# Fitting a nanobody to a cohesin domain

The surface this nanobody covers is part strand and part loop. The strands present hydrophobic side chains beside an arginine, and a neighbouring loop carries a run of acidic residues. The target is a cohesin domain-containing protein from a Marinimicrobia bacterium, and the sequence here may be just one domain of it.

Target sequence: MGCGFQEKDINDEFDNPLGNIDSDCGLPAMIFKPSTHYLVPNEEFSAPLFLSDSLESDQLYGGFRATVFFDPNVLDLRDVRSSQFNENVNSMFFVDSSESGRIEIVGVFIDQVNLGAQGSNNVELAEFDFKVIGEGNDTLRLSRTFVEDCQTVSEGCELVDPDDNIIEIKSYTDAIIRAN

Starting nanobody: DVQLVESGGGLVNPGGSLRLSCAASGRPIITLSMGWFRQAPGKEREFVVAILASGRTKDAVSLEGRFTISRDNAKNTVYLQINSLRPEDTAVYYCASRDLFRSGSGDSEDSYDYWGQGTLVTVSS

A model of the two together, with the target as the first chain:
């Protein structure tokens, strides 16, 4: 199977080197894209996080929580931004980064999100701005209790519909950081 | 931990109005579903109204729209506006919160994790 050649050159700006066991467990998904960042010390970069669903889905989304872990010896968090939540609606977007190596974000959409109506299978939730302050590999890990056979239990990452009913996140794609 | 502090209760005449406040601390209220319950003397605590994270509201049908919940995210506070007060509205009113991302019905007290101390509303007869 020659998937590595075609998928790298045609379908994805970055390889997903994790082969994440729950990255292809259906939709909806919470995805860092690009899923791999090749960096050098002192470089600054942004890691965008997306909600992904089928264009055929009629699922409406009302809000989300994402909890992200990282190695604070490798990365320094500089900012968390979101195109969905500008300064006129800042009260609808919350960031807690008070615990080293842990970021919690919560967003409540002003208008309900329907990916099919937007003509896109991805909605950007946030961008995490980092500076590389140490060498090594790291992961921007979306909080969950990982399992085999696509039975991941959400723990700190959630989606809700407009009536605050939980929507199960099926797949996750963490971001890989290679600081060399 | 979430802490909730109600205020604004008191004695009012029938047909009057009252606004209760619930100041939250510990977490932003956009991460919570918030509600108001009440307990009349000798009765079980009952659901009054809730506000979802989205801003949508759910109210007890029997209260005929006389109870309105609102919130101010910048002040981390929810409000209960009570209009056309009747003697049967005499009760201790409780603010309650639950994590937005916890399963459960917004009109069931078992779904709520954090409770205020209550504030007494007395409607004279």
């Amino acid at each position: 199977m020659g998937c590595g050649f075609q998928e790298k050159d045609i379908n994805d700006e970055f390889d997903n080197p994790l082969g994440n066991i729950d990255s292809d467990c259906g939709l909806p998904a919470m995805i860092f894209k690009p899923s791999t960042h090749y960096l050098v010390p002192n470089e600054e970069f942004s890691a965008p996080l997306f909600l992904s669903d089928s264009l055929e889905s009629d699922q409406l989304y009302g809000g989300f929580r994402a909890t992200v872990f990282f190695d604070p010896n490798v990365l320094d968090l500089r900012d968390v931004r979101s195109s969905q939540f500008n300064e006129n609606v800042n009260s609808m977007f919350f960031v807690d980064s008070s615990e080293s190596g842990r970021i919690e974000i919560v967003g409540v959409f002003i208008d309900q999100v329907n990916l099919g109506a937007q003509g896109s299978n991805n909605v950007e939730l946030a961008e995490f701005d980092f500076k590389v302050i140490g060498e090594g590999n790291d992961t921007l890990r979306l909080s969950r209790t990982f399992v085999e056979d696509c039975q991941t239990v959400s723990e700190g990452c959630e989606l809700v519909d407009p009536d605050d009913n939980i929507i199960e996140i099926k797949s996750y794609t963490d971001a890989i950081i290679r600081a060399n | 931990d979430v802490q909730l502090v109600e205020s604004g209760g008191g004695l009012v005449n029938p047909g009057g109005s009252l606004r209760l406040s619930c100041a939250a601390s510990g977490r932003p209220i956009i991460t919570l579903s918030m509600g108001w319950f009440r307990q009349a003397p000798g009765k079980e605590r009952e659901f009054v109204v809730a506000i979802l994270a989205s801003g949508r509201t759910k109210d007890a049908v029997s209260l005929e729209g006389r109870f309105t919940i609102s919130r101010d995210n910048a002040k981390n506070t929810v409000y209960l506006q009570i209009n056309s007060l009747r003697p049967e509205d005499t009760a201790v009113y409780y603010c309650a919160s639950r994590d937005l991302f916890r399963s459960g019905s917004g009109d069931s007290e078992d779904s709520y994790d954090y409770w205020g101390q209550g504030t007494l509303v007395t409607v004279s007869s």

Every structure and binding effect described here is a computer prediction, not a measurement. Residues are numbered sequentially along each chain, with no antibody numbering scheme.

At the outset, the nanobody's CDR1 loop lies over the target's M92, F93 and F94. CDR2 meets the target's acidic loop at P162, D163 and D164, and CDR3 reaches across the strands around R65. Each candidate is built from the current lead, the best design so far, and compared with it.

## CDR1 and the edge of the site

The first candidate carries R27H, and the modelled interface deteriorates. The nanobody's R27 sits near a like charge, the target's R65, but also forms a salt bridge with the target's E104. Histidine, shorter and mostly neutral, holds no lasting contact. Arginine's reach may be worth more here than relief from the repulsion.

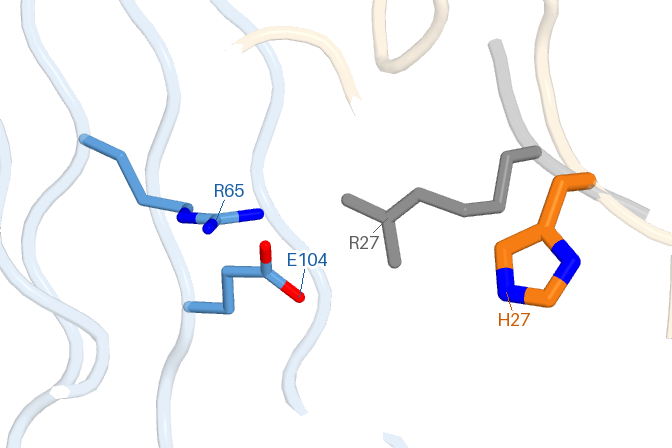
R27H beside the target's R65 and E104, with the old side chain in gray, the new one in orange and target residues in blue. Here and below, any dashes link polar atoms that lie close in one sampled model; a bond that most other predictions lack is treated as absent in the text.

With P28L, next door in CDR1, the modelled interface deteriorates sharply. Proline rests against the target's F94, whereas the leucine variant cannot be placed reliably on the target. Leucine is hydrophobic too, so the missing ingredient may be proline's compact ring or its restraint on the backbone.

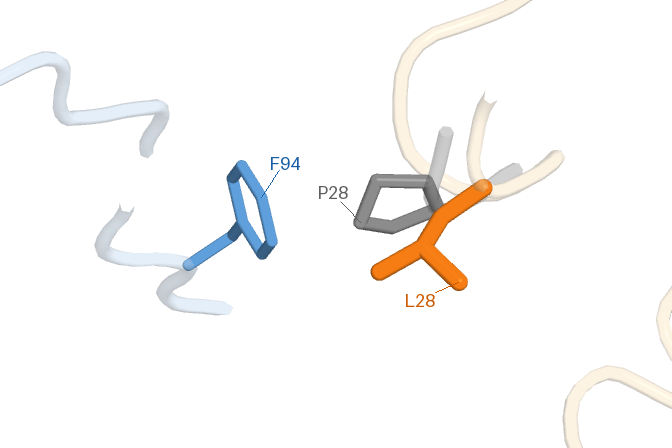
P28L next to the target's F94.

## CDR3 along the acidic loop and the strands

G106N, in CDR3, improves the modelled interface. Glycine makes no persistent contact, while asparagine brushes the target's D163 and D164. A polar side chain plausibly suits this acidic loop, though the contact is light. This candidate becomes the current lead.

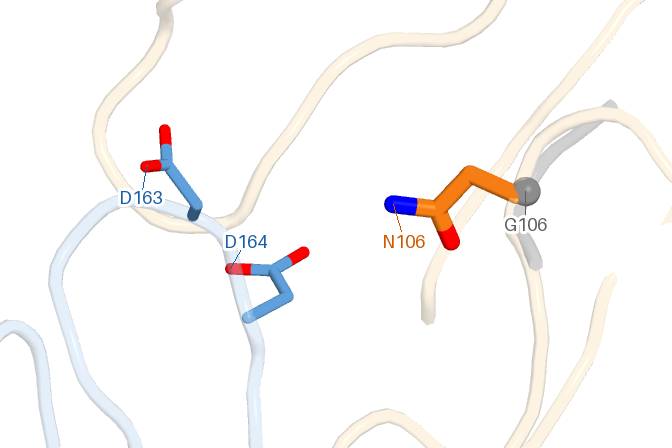
G106N near the target's D163 and D164.

The modelled interface deteriorates badly with F101L. The phenylalanine in CDR3 nestles against the target's F64, R65, V106, E158 and V160, and with leucine no dependable binding position emerges. Leucine keeps the hydrophobic character but probably cannot cover this patch as a broad, flat ring does.

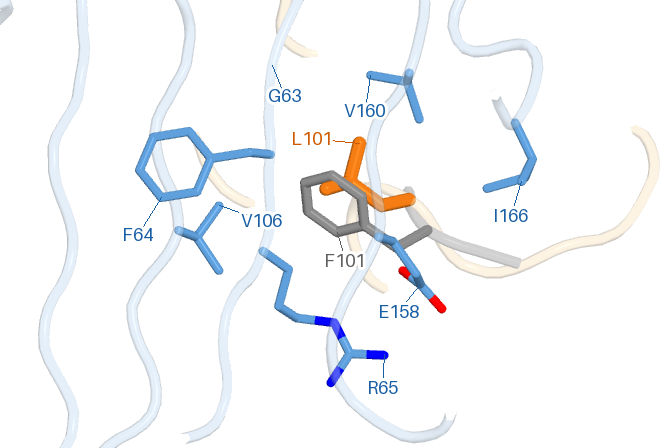
F101L among the target's F64, R65, V106, E158 and V160.

F101V also makes the modelled interface deteriorate severely. Valine is smaller still and branches close to the backbone, so it is unlikely to span the patch that phenylalanine covers. The nanobody's placement is again uncertain.

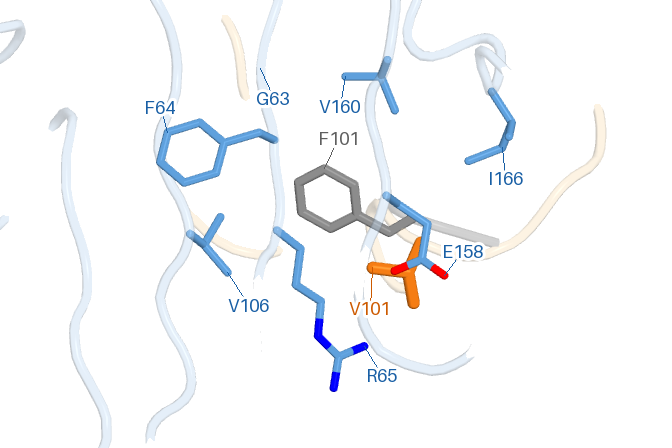
F101V facing the target's F64, R65, V106, E158 and V160.

For F101K, the modelled interface deteriorates steeply, leaving no credible arrangement of the complex. Lysine could in principle pair with the target's E158. However, it gives up the ring and would bring a positive charge toward R65 and the hydrophobic V106 and V160.

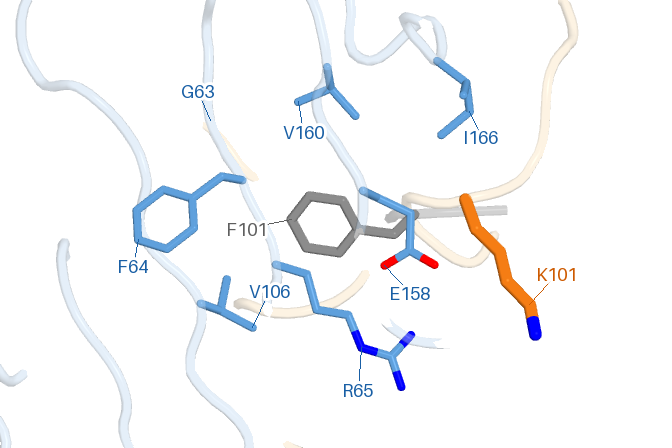
F101K with the target's R65, V106, E158 and V160 around it.

The next candidate combines P28Q/D99T, and the modelled interface deteriorates greatly. In the current lead, P28 leans on the target's F94, and D99 in CDR3 forms a salt bridge with the target's R65. The variant has neither the proline ring nor the negative charge, and finds no convincing fit. The blame cannot be divided between the two substitutions.

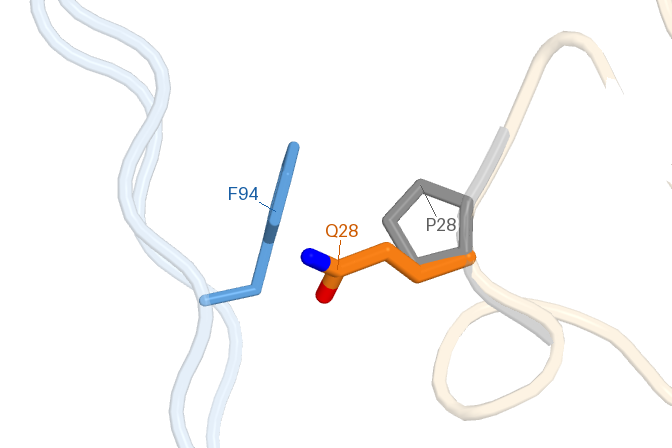
P28Q near the target's F94, with the variant laid onto the earlier design's pose.

Under L100E, the modelled interface deteriorates dramatically. The CDR3 leucine lies against the target's D164, and the glutamate variant has no trustworthy placement. Setting a carboxylate beside that aspartate probably causes repulsion while sacrificing nonpolar packing.

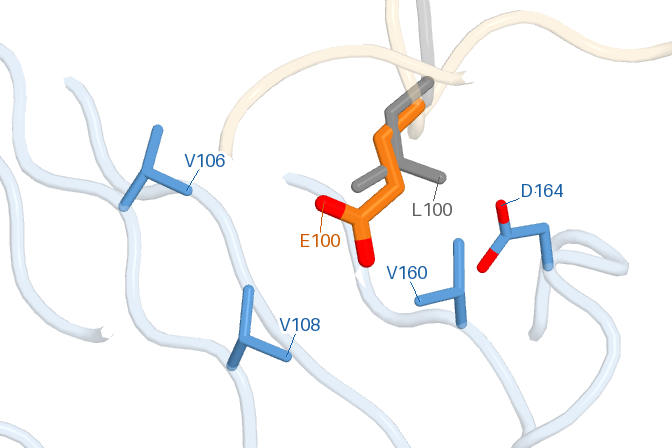
L100E beside the target's V106, V108, V160 and D164.

F101I/R102Y changes adjacent CDR3 residues, and the modelled interface deteriorates by a wide margin. Beforehand, F101 covers its patch on the strands and R102 only grazes the target's I166. Afterwards, the complex is too uncertain to assign contacts. Losing phenylalanine would be consistent with the earlier candidates, but the tyrosine's effect is not isolated.

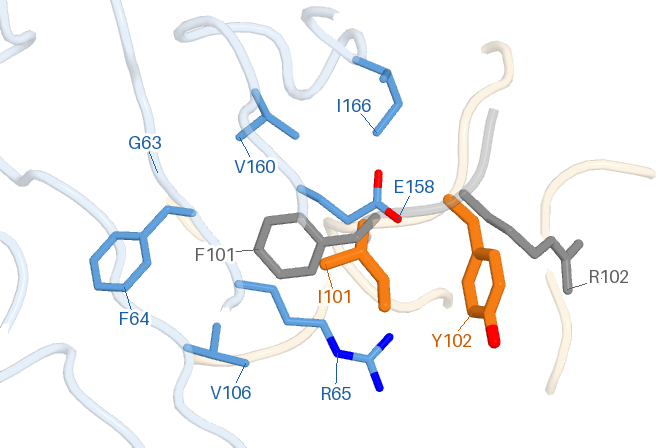
F101I/R102Y near the target's F64, R65, V106, V160 and I166.

## Around R65, I166 and P162

Reversing a CDR1 charge with R27E makes the modelled interface deteriorate. In the current lead, R27 is still close to the target's R65, though its bridge to E104 is no longer seen. Glutamate might be expected to attract R65, yet it finds no stable partner, and the nanobody's S33 loses its hydrogen bond to the target's D164. As with histidine, removing the like charge is not enough.

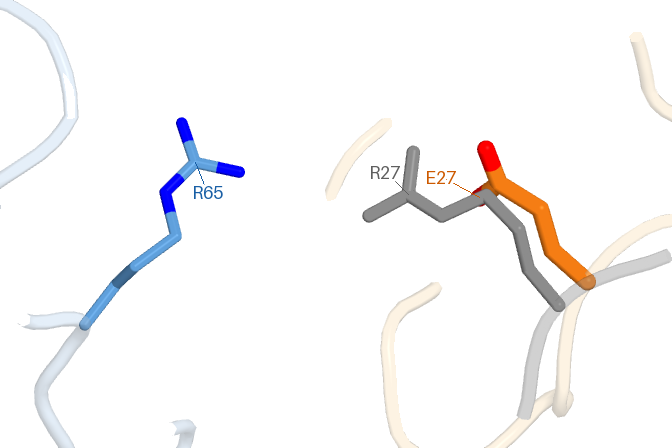
R27E near the target's R65.

With S103G in CDR3, the modelled interface improves. Serine and glycine both just skim the target's I166, so the contacts do not explain the gain. Glycine may let the loop bend more comfortably. The substitution joins G106N in the current lead.

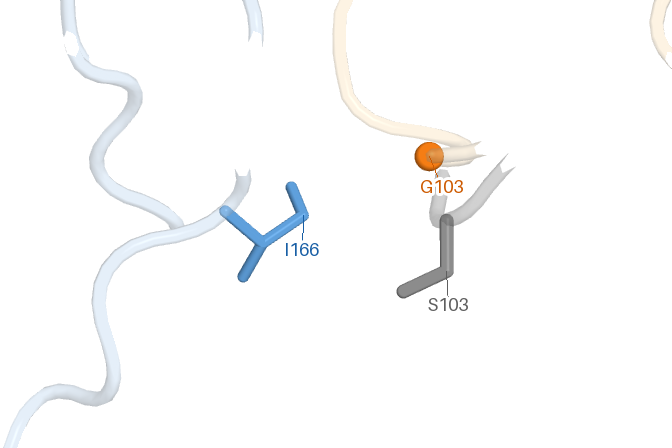
S103G beside the target's I166.

In CDR2, S54I causes the modelled interface to deteriorate. Serine sits against the target's P162 and hydrogen-bonds to its backbone. Isoleucine keeps touching P162 and also reaches the target's G62, but its side chain cannot make that bond. The polar link appears to be worth more than the added packing.

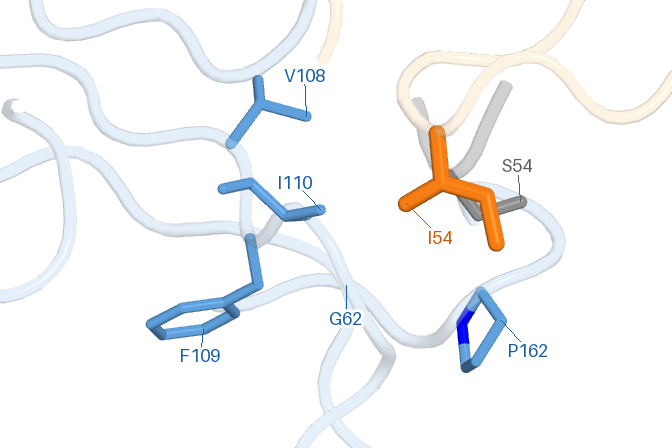
S54I among the target's G62, V108, F109, I110 and P162.

The modelled interface deteriorates with D99N. The nanobody's salt bridge to the target's R65 gives way to a glancing contact. Asparagine has nearly the same shape as aspartate, which suggests that the negative charge is what matters.

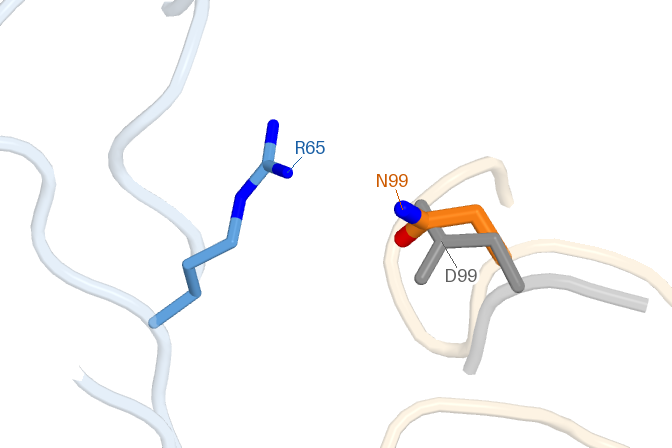
D99N opposite the target's R65.

## CDR3 and the loops on either side

F101L returns, now alongside G106N/S103G, and the modelled interface deteriorates sharply once more. The ring's contacts with the target's F64, R65, V106, E158 and V160 give way to an unresolved placement. The added glycine evidently does not make up for the missing phenylalanine.

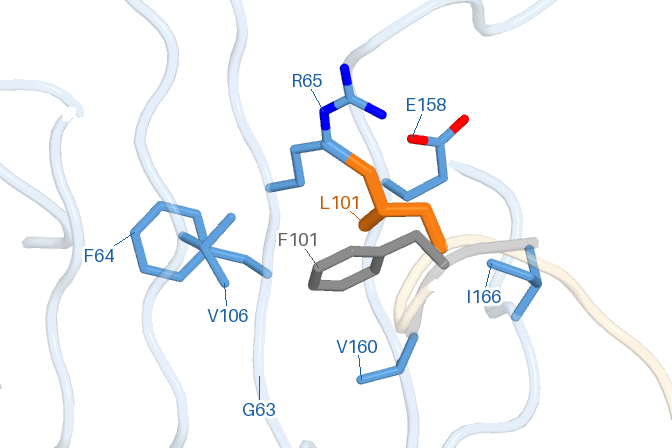
F101L set against the target's F64, R65, V106, E158 and V160.

When R98I enters CDR3, the modelled interface deteriorates. Arginine makes only faint contact with the target's D164, and isoleucine keeps none. The positive charge may help near the acidic loop even without a salt bridge, or arginine may support the shape of CDR3.

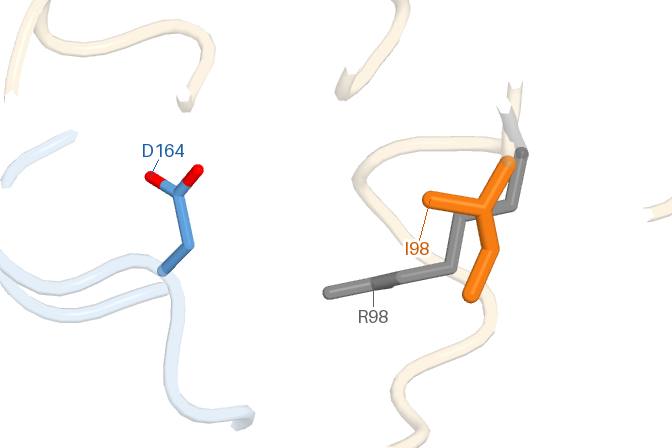
R98I near the target's D164.

P28Y, back in CDR1, makes the modelled interface deteriorate. Like proline, tyrosine lies against the target's F94, but the nanobody's T31 loses contact with the target's V106. Together with the leucine result, this suggests that proline helps position the loop as well as touching F94.

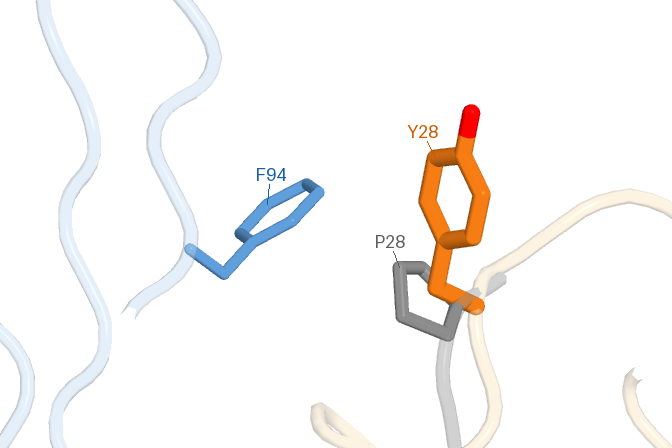
P28Y alongside the target's F94.

S54N/N106K alters both CDR2 and CDR3, and the modelled interface improves. N54 keeps serine's hydrogen bond to the backbone of the target's P162, though not its packing there. Where N106 only brushed the acidic loop, K106 hydrogen-bonds to the backbone of D163 and D164 and lies along D164. Elsewhere in the nanobody, R56 gains a hydrogen bond to the P162 backbone, while S33 loses its bond to D164. A long, positive side chain plausibly suits this loop, but neither substitution is tested alone, so the gain belongs to the pair. Both are kept.

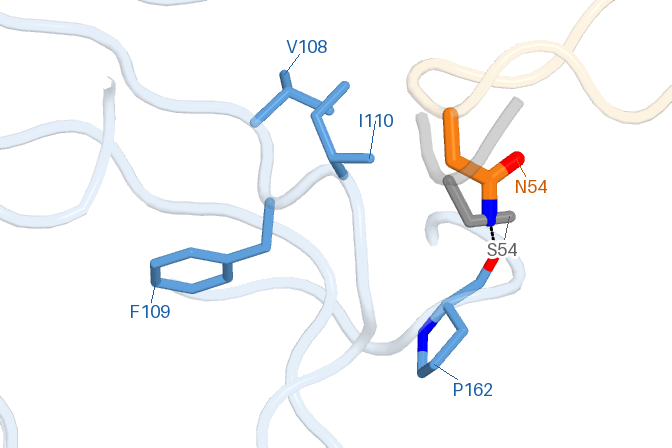
S54N beside the target's V108, F109, I110 and P162.

## What this surface asks of a binder

That last candidate is the best overall, differing from the starting nanobody by S54N/S103G/G106K. Its modelled interface is greatly improved over the start, although confidence in the predicted structure is only moderate.

Final nanobody: DVQLVESGGGLVNPGGSLRLSCAASGRPIITLSMGWFRQAPGKEREFVVAILANGRTKDAVSLEGRFTISRDNAKNTVYLQINSLRPEDTAVYYCASRDLFRGGSKDSEDSYDYWGQGTLVTVSS

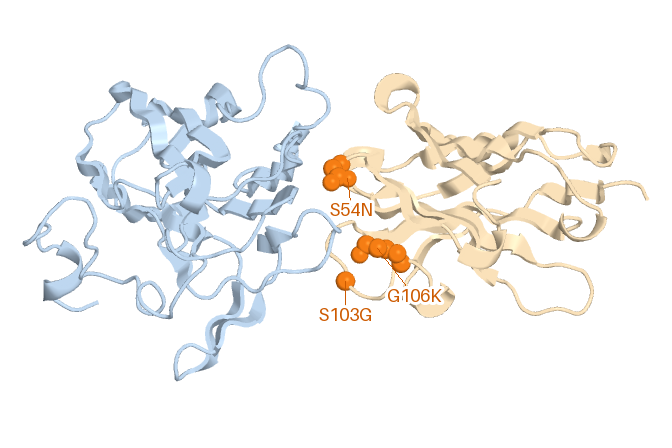
The final complex, with the target in pale blue, the nanobody in pale orange and the side chains that differ from the start as orange spheres.

On the target's strands, the predictions favor phenylalanine at nanobody position 101, covering the patch around F64, V106 and V160, and a negative charge at 99 to pair with R65. In CDR1, they favor proline at 28 against the target's F94 and arginine at 27, despite the nearby like charge.

Along the target's acidic loop, they favor a hydrogen-bonding side chain at nanobody position 54, nonpolar leucine at 100 and arginine at 98. Position 106 does better with asparagine than glycine, and the best design pairs lysine there with asparagine at 54. Glycine is preferred to serine at 103. The nanobody's L52, A53 and R56 also hold this loop, but are never varied.

The substitutions to avoid, by these predictions, are those that swap the ring at 101 for an aliphatic or charged side chain, replace the proline at 28, put an acid at 100, neutralize 99, or trade the hydrogen bond at 54 for hydrophobic bulk.